# Side-chain swaps in a minibinder against SigL

The target was the ECF RNA polymerase sigma factor SigL from Crateriforma conspicua.

Target sequence: MPPTELSDRVRLQARRIIESRSAALSGLYDLTAVRLFRYASSITRHAQDAEDAVQSALVQVADRPWMIVDSDQPWPYLLRMVRNESLMIVRKRRRWALLTSISDRLIGRGDDSLDRHETEDQVWRALSELPPEQSEPVVLKIWEDLTFAQIGEMLEIPAATAASRYRYAITKLQQKLQHVAPEHLSC

Starting binder: MIDFEKAFEEAVEEAKNKLIKGGFSEEKSEEIVKDFAEKFRNNDKLSPEQKFLYFSYYSGIMIPFLL

Predicted starting complex, target first:
Amino acid sequence: MPPTELSDRVRLQARRIIESRSAALSGLYDLTAVRLFRYASSITRHAQDAEDAVQSALVQVADRPWMIVDSDQPWPYLLRMVRNESLMIVRKRRRWALLTSISDRLIGRGDDSLDRHETEDQVWRALSELPPEQSEPVVLKIWEDLTFAQIGEMLEIPAATAASRYRYAITKLQQKLQHVAPEHLSC
Amino acid sequence: MIDFEKAFEEAVEEAKNKLIKGGFSEEKSEEIVKDFAEKFRNNDKLSPEQKFLYFSYYSGIMIPFLL
């Protein structure tokens, strides 16, 4: 679904919340939750935290649906709300980890020896090794099909910067994951 | 609340459609995404949400490389 079509449908669902009060949140949830979860997961790197971020963002829309209705670009706006919720969870988790520094030392030593050949761990590890400024343009371009202008507005960076971060990151990810690709993808 | 099993199958169809739009035949596109999906579908150690996320990330990263 094109991002502009998704924006129009998101605005329609938010307008129905204004008109119906409670019943329309399920329509917004069904329309958006999977896409929001995929994006949130790229930030939180933890599935339950991603679900919590999505829920928090959708509750905010239910409380103040005019934020979506009056937005020029409802879908990027909602993605930015989810980004903000996800970053809050990451910052809170980081602060907690610092307060329990013993746990951080133990966790850092054990991970490399347990899951080296599992494809699933290699995909997650490759994405996790990107700096956040590189991983977000990748997710927004590939899965949400945003233009680099839209990504730039959302991340508060120039469109050219978003494009260069995307190209660098996607090349690096493909090189890291080429060794786990199905044989018919290898040269 | 998310039906991750349904989300997984929808992500497989999305990946197939991206390959078709990129110039692969429907038959070749189906073959590629089936091979991608089997890596995750048959892994009993993964939850439905992990299958969805890992397939989405893997296919999303690898498909542009093919195109």
């Amino acid at each position: 679904m094109p991002p502009t079509e998704l924006s129009d449908r998101v605005r329609l669902q938010a307008r129905r919340i204004i008109e119906s009060r409670s019943a329309a949140l399920s329509g917004l949830y069904d329309l958006t939750a999977v896409r929001l979860f995929r994006y949130a997961s790229s930030i939180t790197r933890h599935a339950q935290d991603a679900e919590d971020a999505v829920q928090s963002a959708l509750v905010q829309v239910a409380d103040r649906p005019w934020m979506i209705v009056d937005s020029d670009q409802p879908w990027p706006y909602l993605l930015r709300m989810v980004r903000n919720e996800s970053l809050m969870i990451v910052r809170k988790r980081r602060r907690w980890a610092l307060l329990t520094s013993i746990s951080d030392r133990l966790i850092g030593r054990g991970d490399d020896s347990l899951d080296r050949h599992e494809t699933e761990d290699q995909v997650w590890r490759a994405l996790s090794e990107l700096p956040p400024e590189q991983s977000e343009p990748v997710v927004l371009k590939i899965w949400e099909d945003l233009t680099f202008a839209q990504i730039g507005e959302m991340l508060e960076i120039p469109a050219a910067t978003a494009a260069s971060r995307y190209r660098y990151a996607i090349t690096k990810l493909q090189q890291k994951l080429q060794h786990v690709a199905p044989e018919h993808l290898s040269c | 609340m998310i039906d991750f099993e349904k989300a997984f199958e929808e992500a497989v169809e999305e990946a197939k459609n991206k390959l078709i739009k990129g110039g692969f035949s429907e038959e070749k596109s189906e073959e590629i995404v089936k091979d991608f999906a089997e890596k995750f579908r048959n892994n009993d150690k993964l939850s439905p949400e992990q299958k969805f996320l890992y397939f989405s990330y893997y296919s999303g990263i690898m498909i542009p490389f093919l195109l």

All structures and changes in binding described here were computed, not measured.

## E to N at position 14, K to E at position 28

Binder E14, in helix 1, grazed target R38 and W143, while K28, in helix 2, grazed target H184. The double swap was inferior by the score, so the starting binder remained the working design. Neither new residue held a steady contact, and binder I32 and K39 lost target H184 and P182, which may explain the decline.

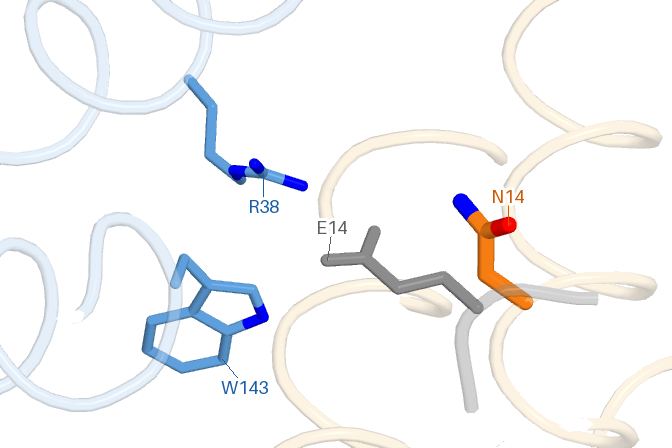
E to N at position 14, with the old side chain gray, the new one orange, and target R38 and W143 blue. Each close-up shows one of several predicted models, with close polar atoms joined by dashes; the discussion ignores those that don't recur across predictions.

## I to W at position 2, E to Y at position 14

Binder I2, in the opening loop, lay against target Y29, A33, V34 and F37; E14 was peripheral. By the score, the variant was far inferior. It could not be placed reliably on the target. Tryptophan may have been too bulky for the patch, though the tyrosine could also have been responsible.

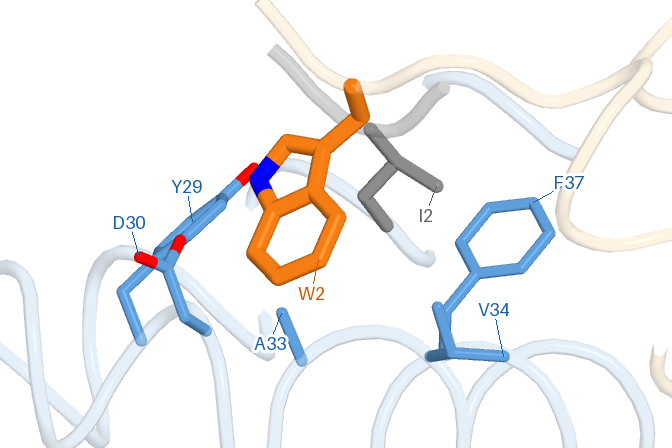
I to W at position 2, overlaid on the earlier pose beside target Y29, A33, V34 and F37.

## D to E at position 35, Y to F at position 57

Binder D35, in helix 2, touched target H184. Y57, in helix 3, met target W124, L127 and W143 and hydrogen-bonded to the backbone of R38 and S42. This step was superior by the score and became the working design.

The longer E35 added a hydrogen bond to target H184, while F57 kept all five neighbors. Either the added bond or the removal of a hydroxyl from largely nonpolar surroundings could have helped.

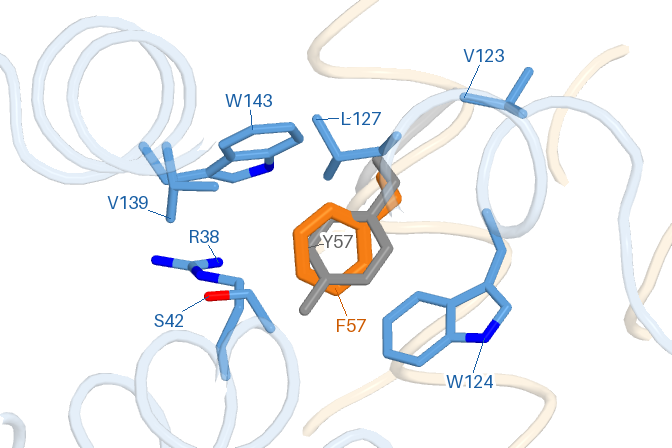
Y to F at position 57 among target R38, S42, W124, L127 and W143.

## K to L at position 18

Binder K18, in helix 1, hydrogen-bonded to the backbone of target I142. The swap left the score essentially unchanged and was not kept. Leucine only brushed target I142 and W143, suggesting that the bond was worth little or that contacts gained elsewhere offset it.

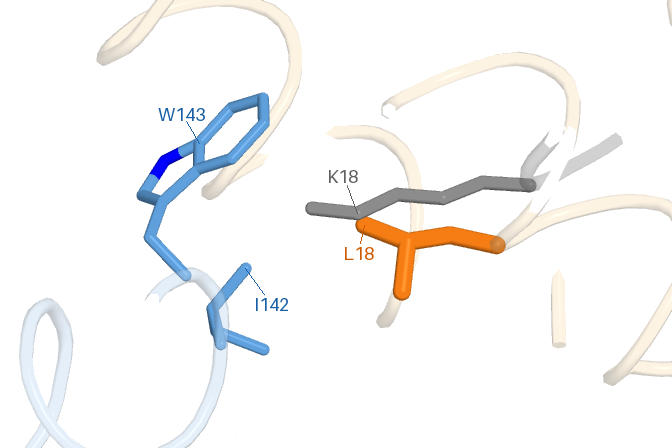
K to L at position 18 beside target I142 and W143.

## E to T at position 31, L to H at position 46

Binder E31, in helix 2, had no steady partner, and L46, in the following loop, skimmed target T119. The pair proved inferior by the score. T31 stayed unengaged, while H46 touched target E120 and hydrogen-bonded to D121. Binder F40 and Y54 lost D121, so the bond may have come at the expense of packing.

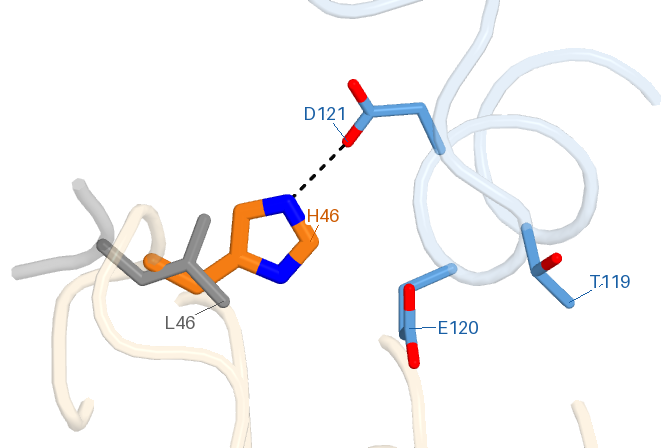
L to H at position 46 near target T119, E120 and D121.

## E to H at position 35, Y to H at position 54

Binder E35 hydrogen-bonded to target H184, and Y54, in helix 3, covered target E120, D121 and W124. The two histidines were inferior by the score. H35 preserved the bond and added target P182, but H54 retained only W124, making the smaller ring at 54 the likelier cause.

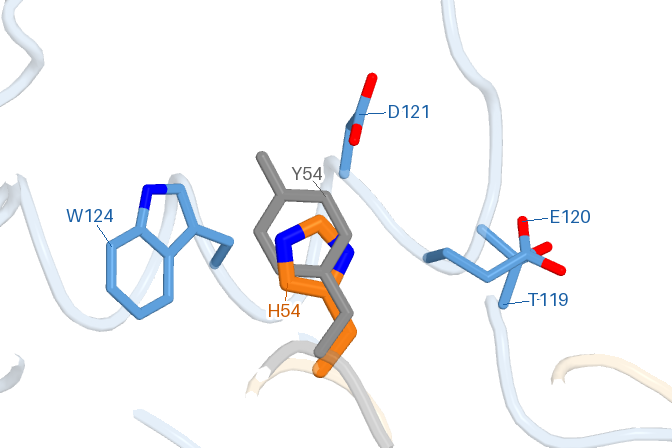
Y to H at position 54 with target E120, D121 and W124.

## F to Y at position 4, F to Y at position 57

Binder F4, in helix 1, rested on target F37, and F57 occupied the pocket around target W124. Adding a hydroxyl to each gave an inferior design by the score. Y4 hydrogen-bonded to target E51, and Y57 regained its bonds to the target backbone. These bonds perhaps failed to repay the cost of taking the hydroxyls out of water.

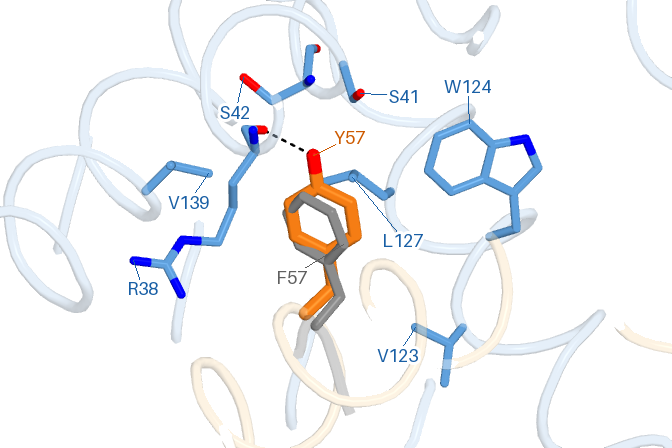
F to Y at position 57 with target R38, S42, W124 and L127.

## E to M at position 14, F to M at position 65

In the working design, binder E14 formed a salt bridge with target R35, and F65, in helix 3, lay against target Q174. The result was far inferior by the score. M14 only grazed target R38, while M65 kept Q174. Losing the bridge or the broad aromatic face may have mattered, but neither was tested alone.

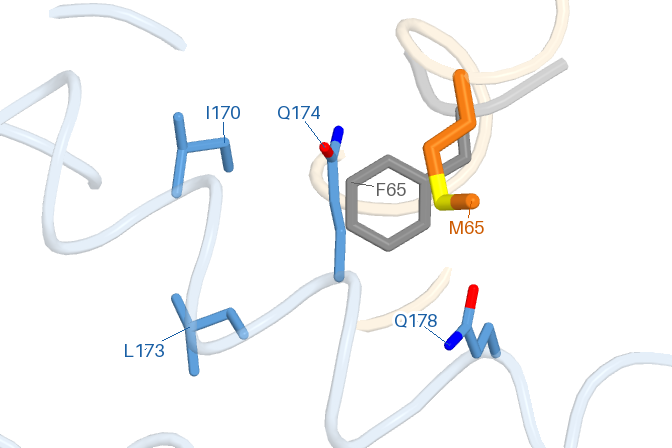
F to M at position 65 near target I170, L173 and Q174.

## E to D at position 35, Y to W at position 54, S to Q at position 56

Binder E35 engaged target H184, Y54 covered target E120, D121 and W124, and S56, in helix 3, made a backbone hydrogen bond with target W143. The score rated this variant far inferior.

D35 traded target H184 for P182, W54 lost target D121, and Q56 added a bond to target R38. The binder shifted, possibly to accommodate two larger side chains.

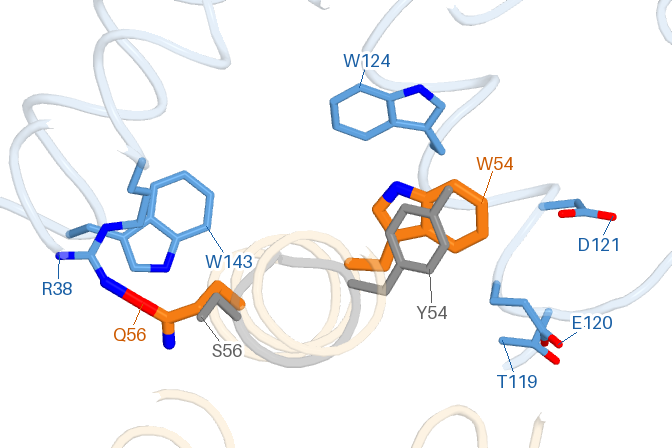
Y to W at position 54 and S to Q at position 56, with target R38, E120, W124 and W143.

## F to Y at position 57, I to V at position 63

Binder F57 sat among target R38, S42, W124, L127 and W143, whereas I63, also in helix 3, had no lasting contact. Together the swaps were far inferior by the score. Y57 bonded to the backbone of target R38, and V63 stayed unengaged. The hydroxyl was again a plausible liability, but the contacts did not explain so large a drop.

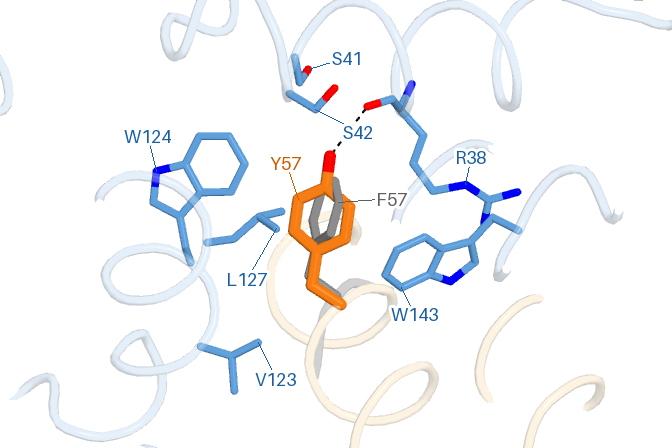
F to Y at position 57 beside target R38, W124, L127 and W143.

## E to M at position 49

Binder E49, early in helix 3, sat close to the likewise negative target E51. Methionine was superior by the score and entered the working design. It nestled against target F37, A47 and L114, and binder L53 also reached L114. This single swap probably both relieved repulsion and added hydrophobic packing.

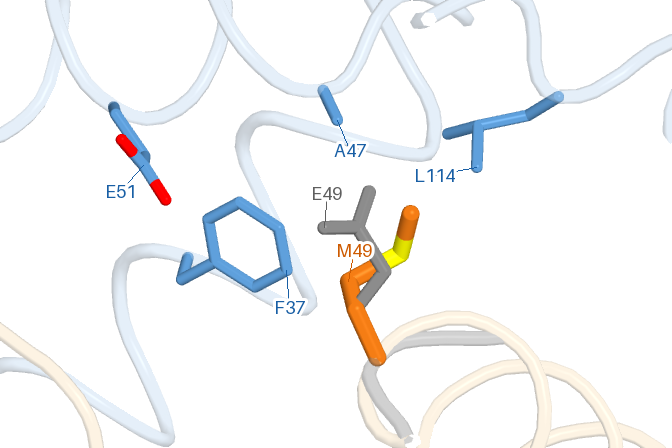
E to M at position 49 among target F37, A47, E51 and L114.

## G to A at position 60

Binder G60, in helix 3, lightly touched target I142 and W143. By the score, alanine was inferior. Its methyl group pressed on both residues, but binder Y54, F57 and Y58 each lost a contact. Glycine may have let the helix sit closer to the target.

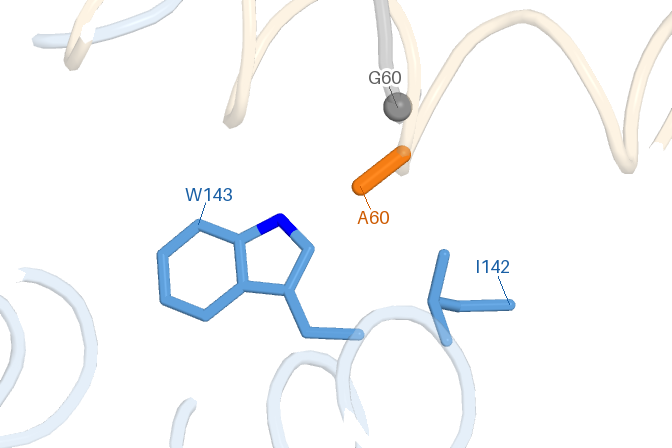
G to A at position 60 facing target I142 and W143.

## I to F at position 2, E to Y at position 14

Binder I2 contacted target A33, V34 and F37, while E14 brushed target R35 and R38. This step came out far inferior by the score. F2 added target Y29 and E51, and Y14 reached target I142 and W143. However, the binder moved and its M49 lost target L114, suggesting that the rings gained local contacts at a cost to the overall fit.

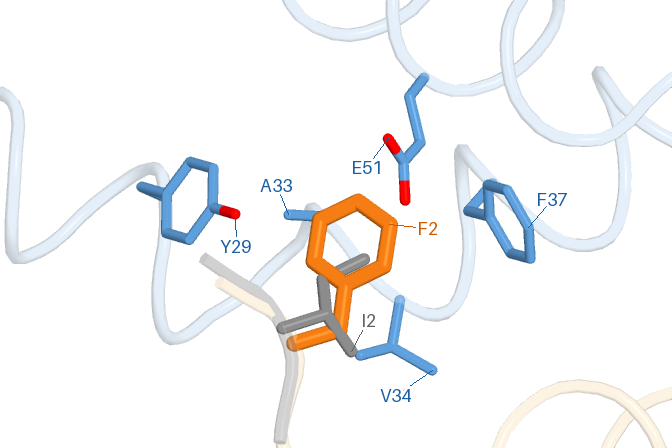
I to F at position 2 with target Y29, A33, V34, F37 and E51.

## F to L at position 4

Binder F4 leaned on target F37. Leucine was inferior by the score. It scarcely reached F37, and the pose changed. Contact between the two aromatic rings probably helped position this end of the binder.

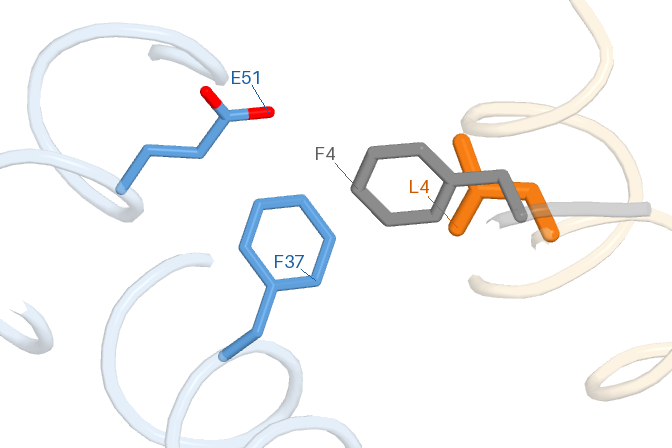
F to L at position 4 near target F37 and E51.

## I to E at position 2, F to V at position 4

Binder I2 and F4 together covered target A33, V34 and F37. Their replacements were far inferior by the score. E2 found no stable partner, V4 just skimmed target V34, and the binder shifted. A charge and a short side chain were likely poor cover for this hydrophobic patch.

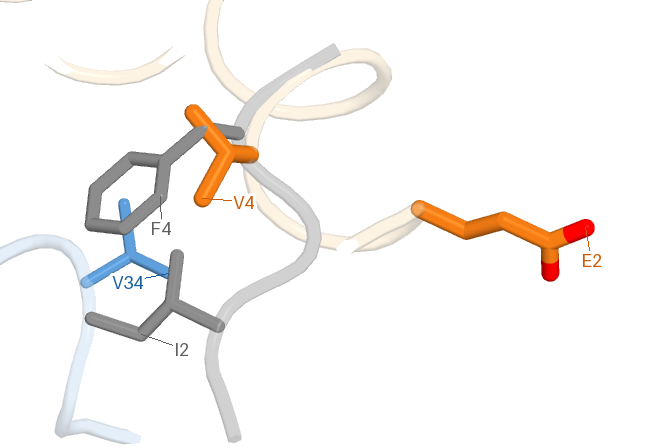
I to E at position 2 and F to V at position 4 near target V34, with the old binder overlaid on the new pose.

## E to I at position 14, Q to K at position 50, I to L at position 61

Binder E14 grazed target R35 and R38. In helix 3, Q50 brushed target T119, and I61 met target V123 and W143. The combination was superior by the score, and all three swaps joined the working design.

I14 made no steady contact. K50 lay along target L114 and hydrogen-bonded to the backbone of S113, while L61 added target L173 and L177. The bond to the target loop and leucine's different branching were both plausible contributors, though no swap was isolated.

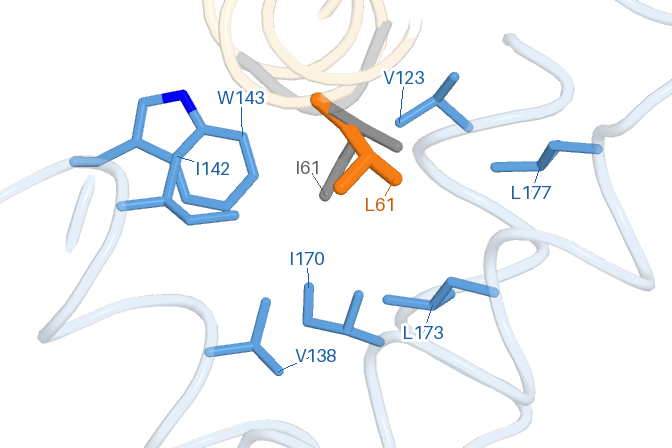
I to L at position 61 among target V123, W143, L173 and L177.

## E to R at position 35, K to E at position 50

Binder E35 contacted target P182 and H184, and K50 held target S113 and L114. Reversing both charges was far inferior by the score. R35 touched H184 without a hydrogen bond, E50 switched to target H117, and binder K39 lost its salt bridge with target D121. Glutamate may also have been unwelcome near acidic target D111.

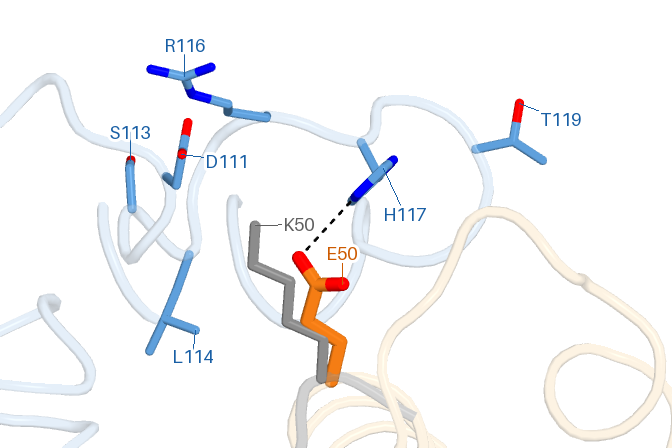
K to E at position 50 with target D111, S113, L114 and H117.

## Y to W at position 58

Binder Y58, in helix 3, rested against target V123 and V180. The score judged tryptophan inferior. It kept only V123, and binder I32, E35 and K39 each lost a contact, so the larger ring may have disturbed helix 2.

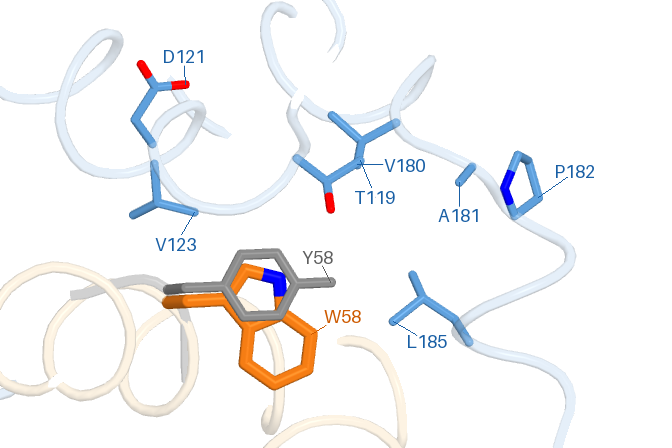
Y to W at position 58 near target V123, V180 and P182.

## What the target wants from a binder

The best design came from the sixteenth step and was far superior to the start by the score, with a confidently predicted interface. It carried the new residues I14, E35, M49, K50, F57 and L61.

Final binder: MIDFEKAFEEAVEIAKNKLIKGGFSEEKSEEIVKEFAEKFRNNDKLSPMKKFLYFSFYSGLMIPFLL

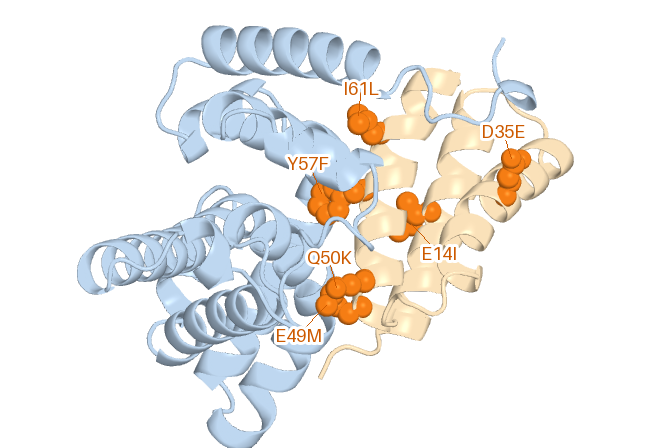
The final complex, with the target pale blue, the binder pale orange and the changed side chains as orange spheres.

The predictions favored a largely hydrophobic face on binder helix 3. This meant methionine at 49 against target F37, A47 and L114, phenylalanine at 57 among target W124, L127 and W143, and leucine at 61 reaching target L173 and L177. Of these, only methionine was tested alone. Tyrosines at 54 and 58 and glycine at 60 were preferred to the alternatives tried.

Around that core, the favored designs covered the target's V34 and F37 patch with isoleucine at 2 and phenylalanine at 4. They also offered polar partners: glutamate at 35 for target H184 and lysine at 50 for the backbone of target S113.

The predictions argued against an acid beside target E51 and against shrinking position 4 or enlarging 58 or 60. Less directly, they disfavored a hydroxyl at 57, a ring or charge at 2, and reversed charges at 35 and 50. Many inferior variants gained hydrogen bonds, so each new contact had to be weighed against the packing lost elsewhere.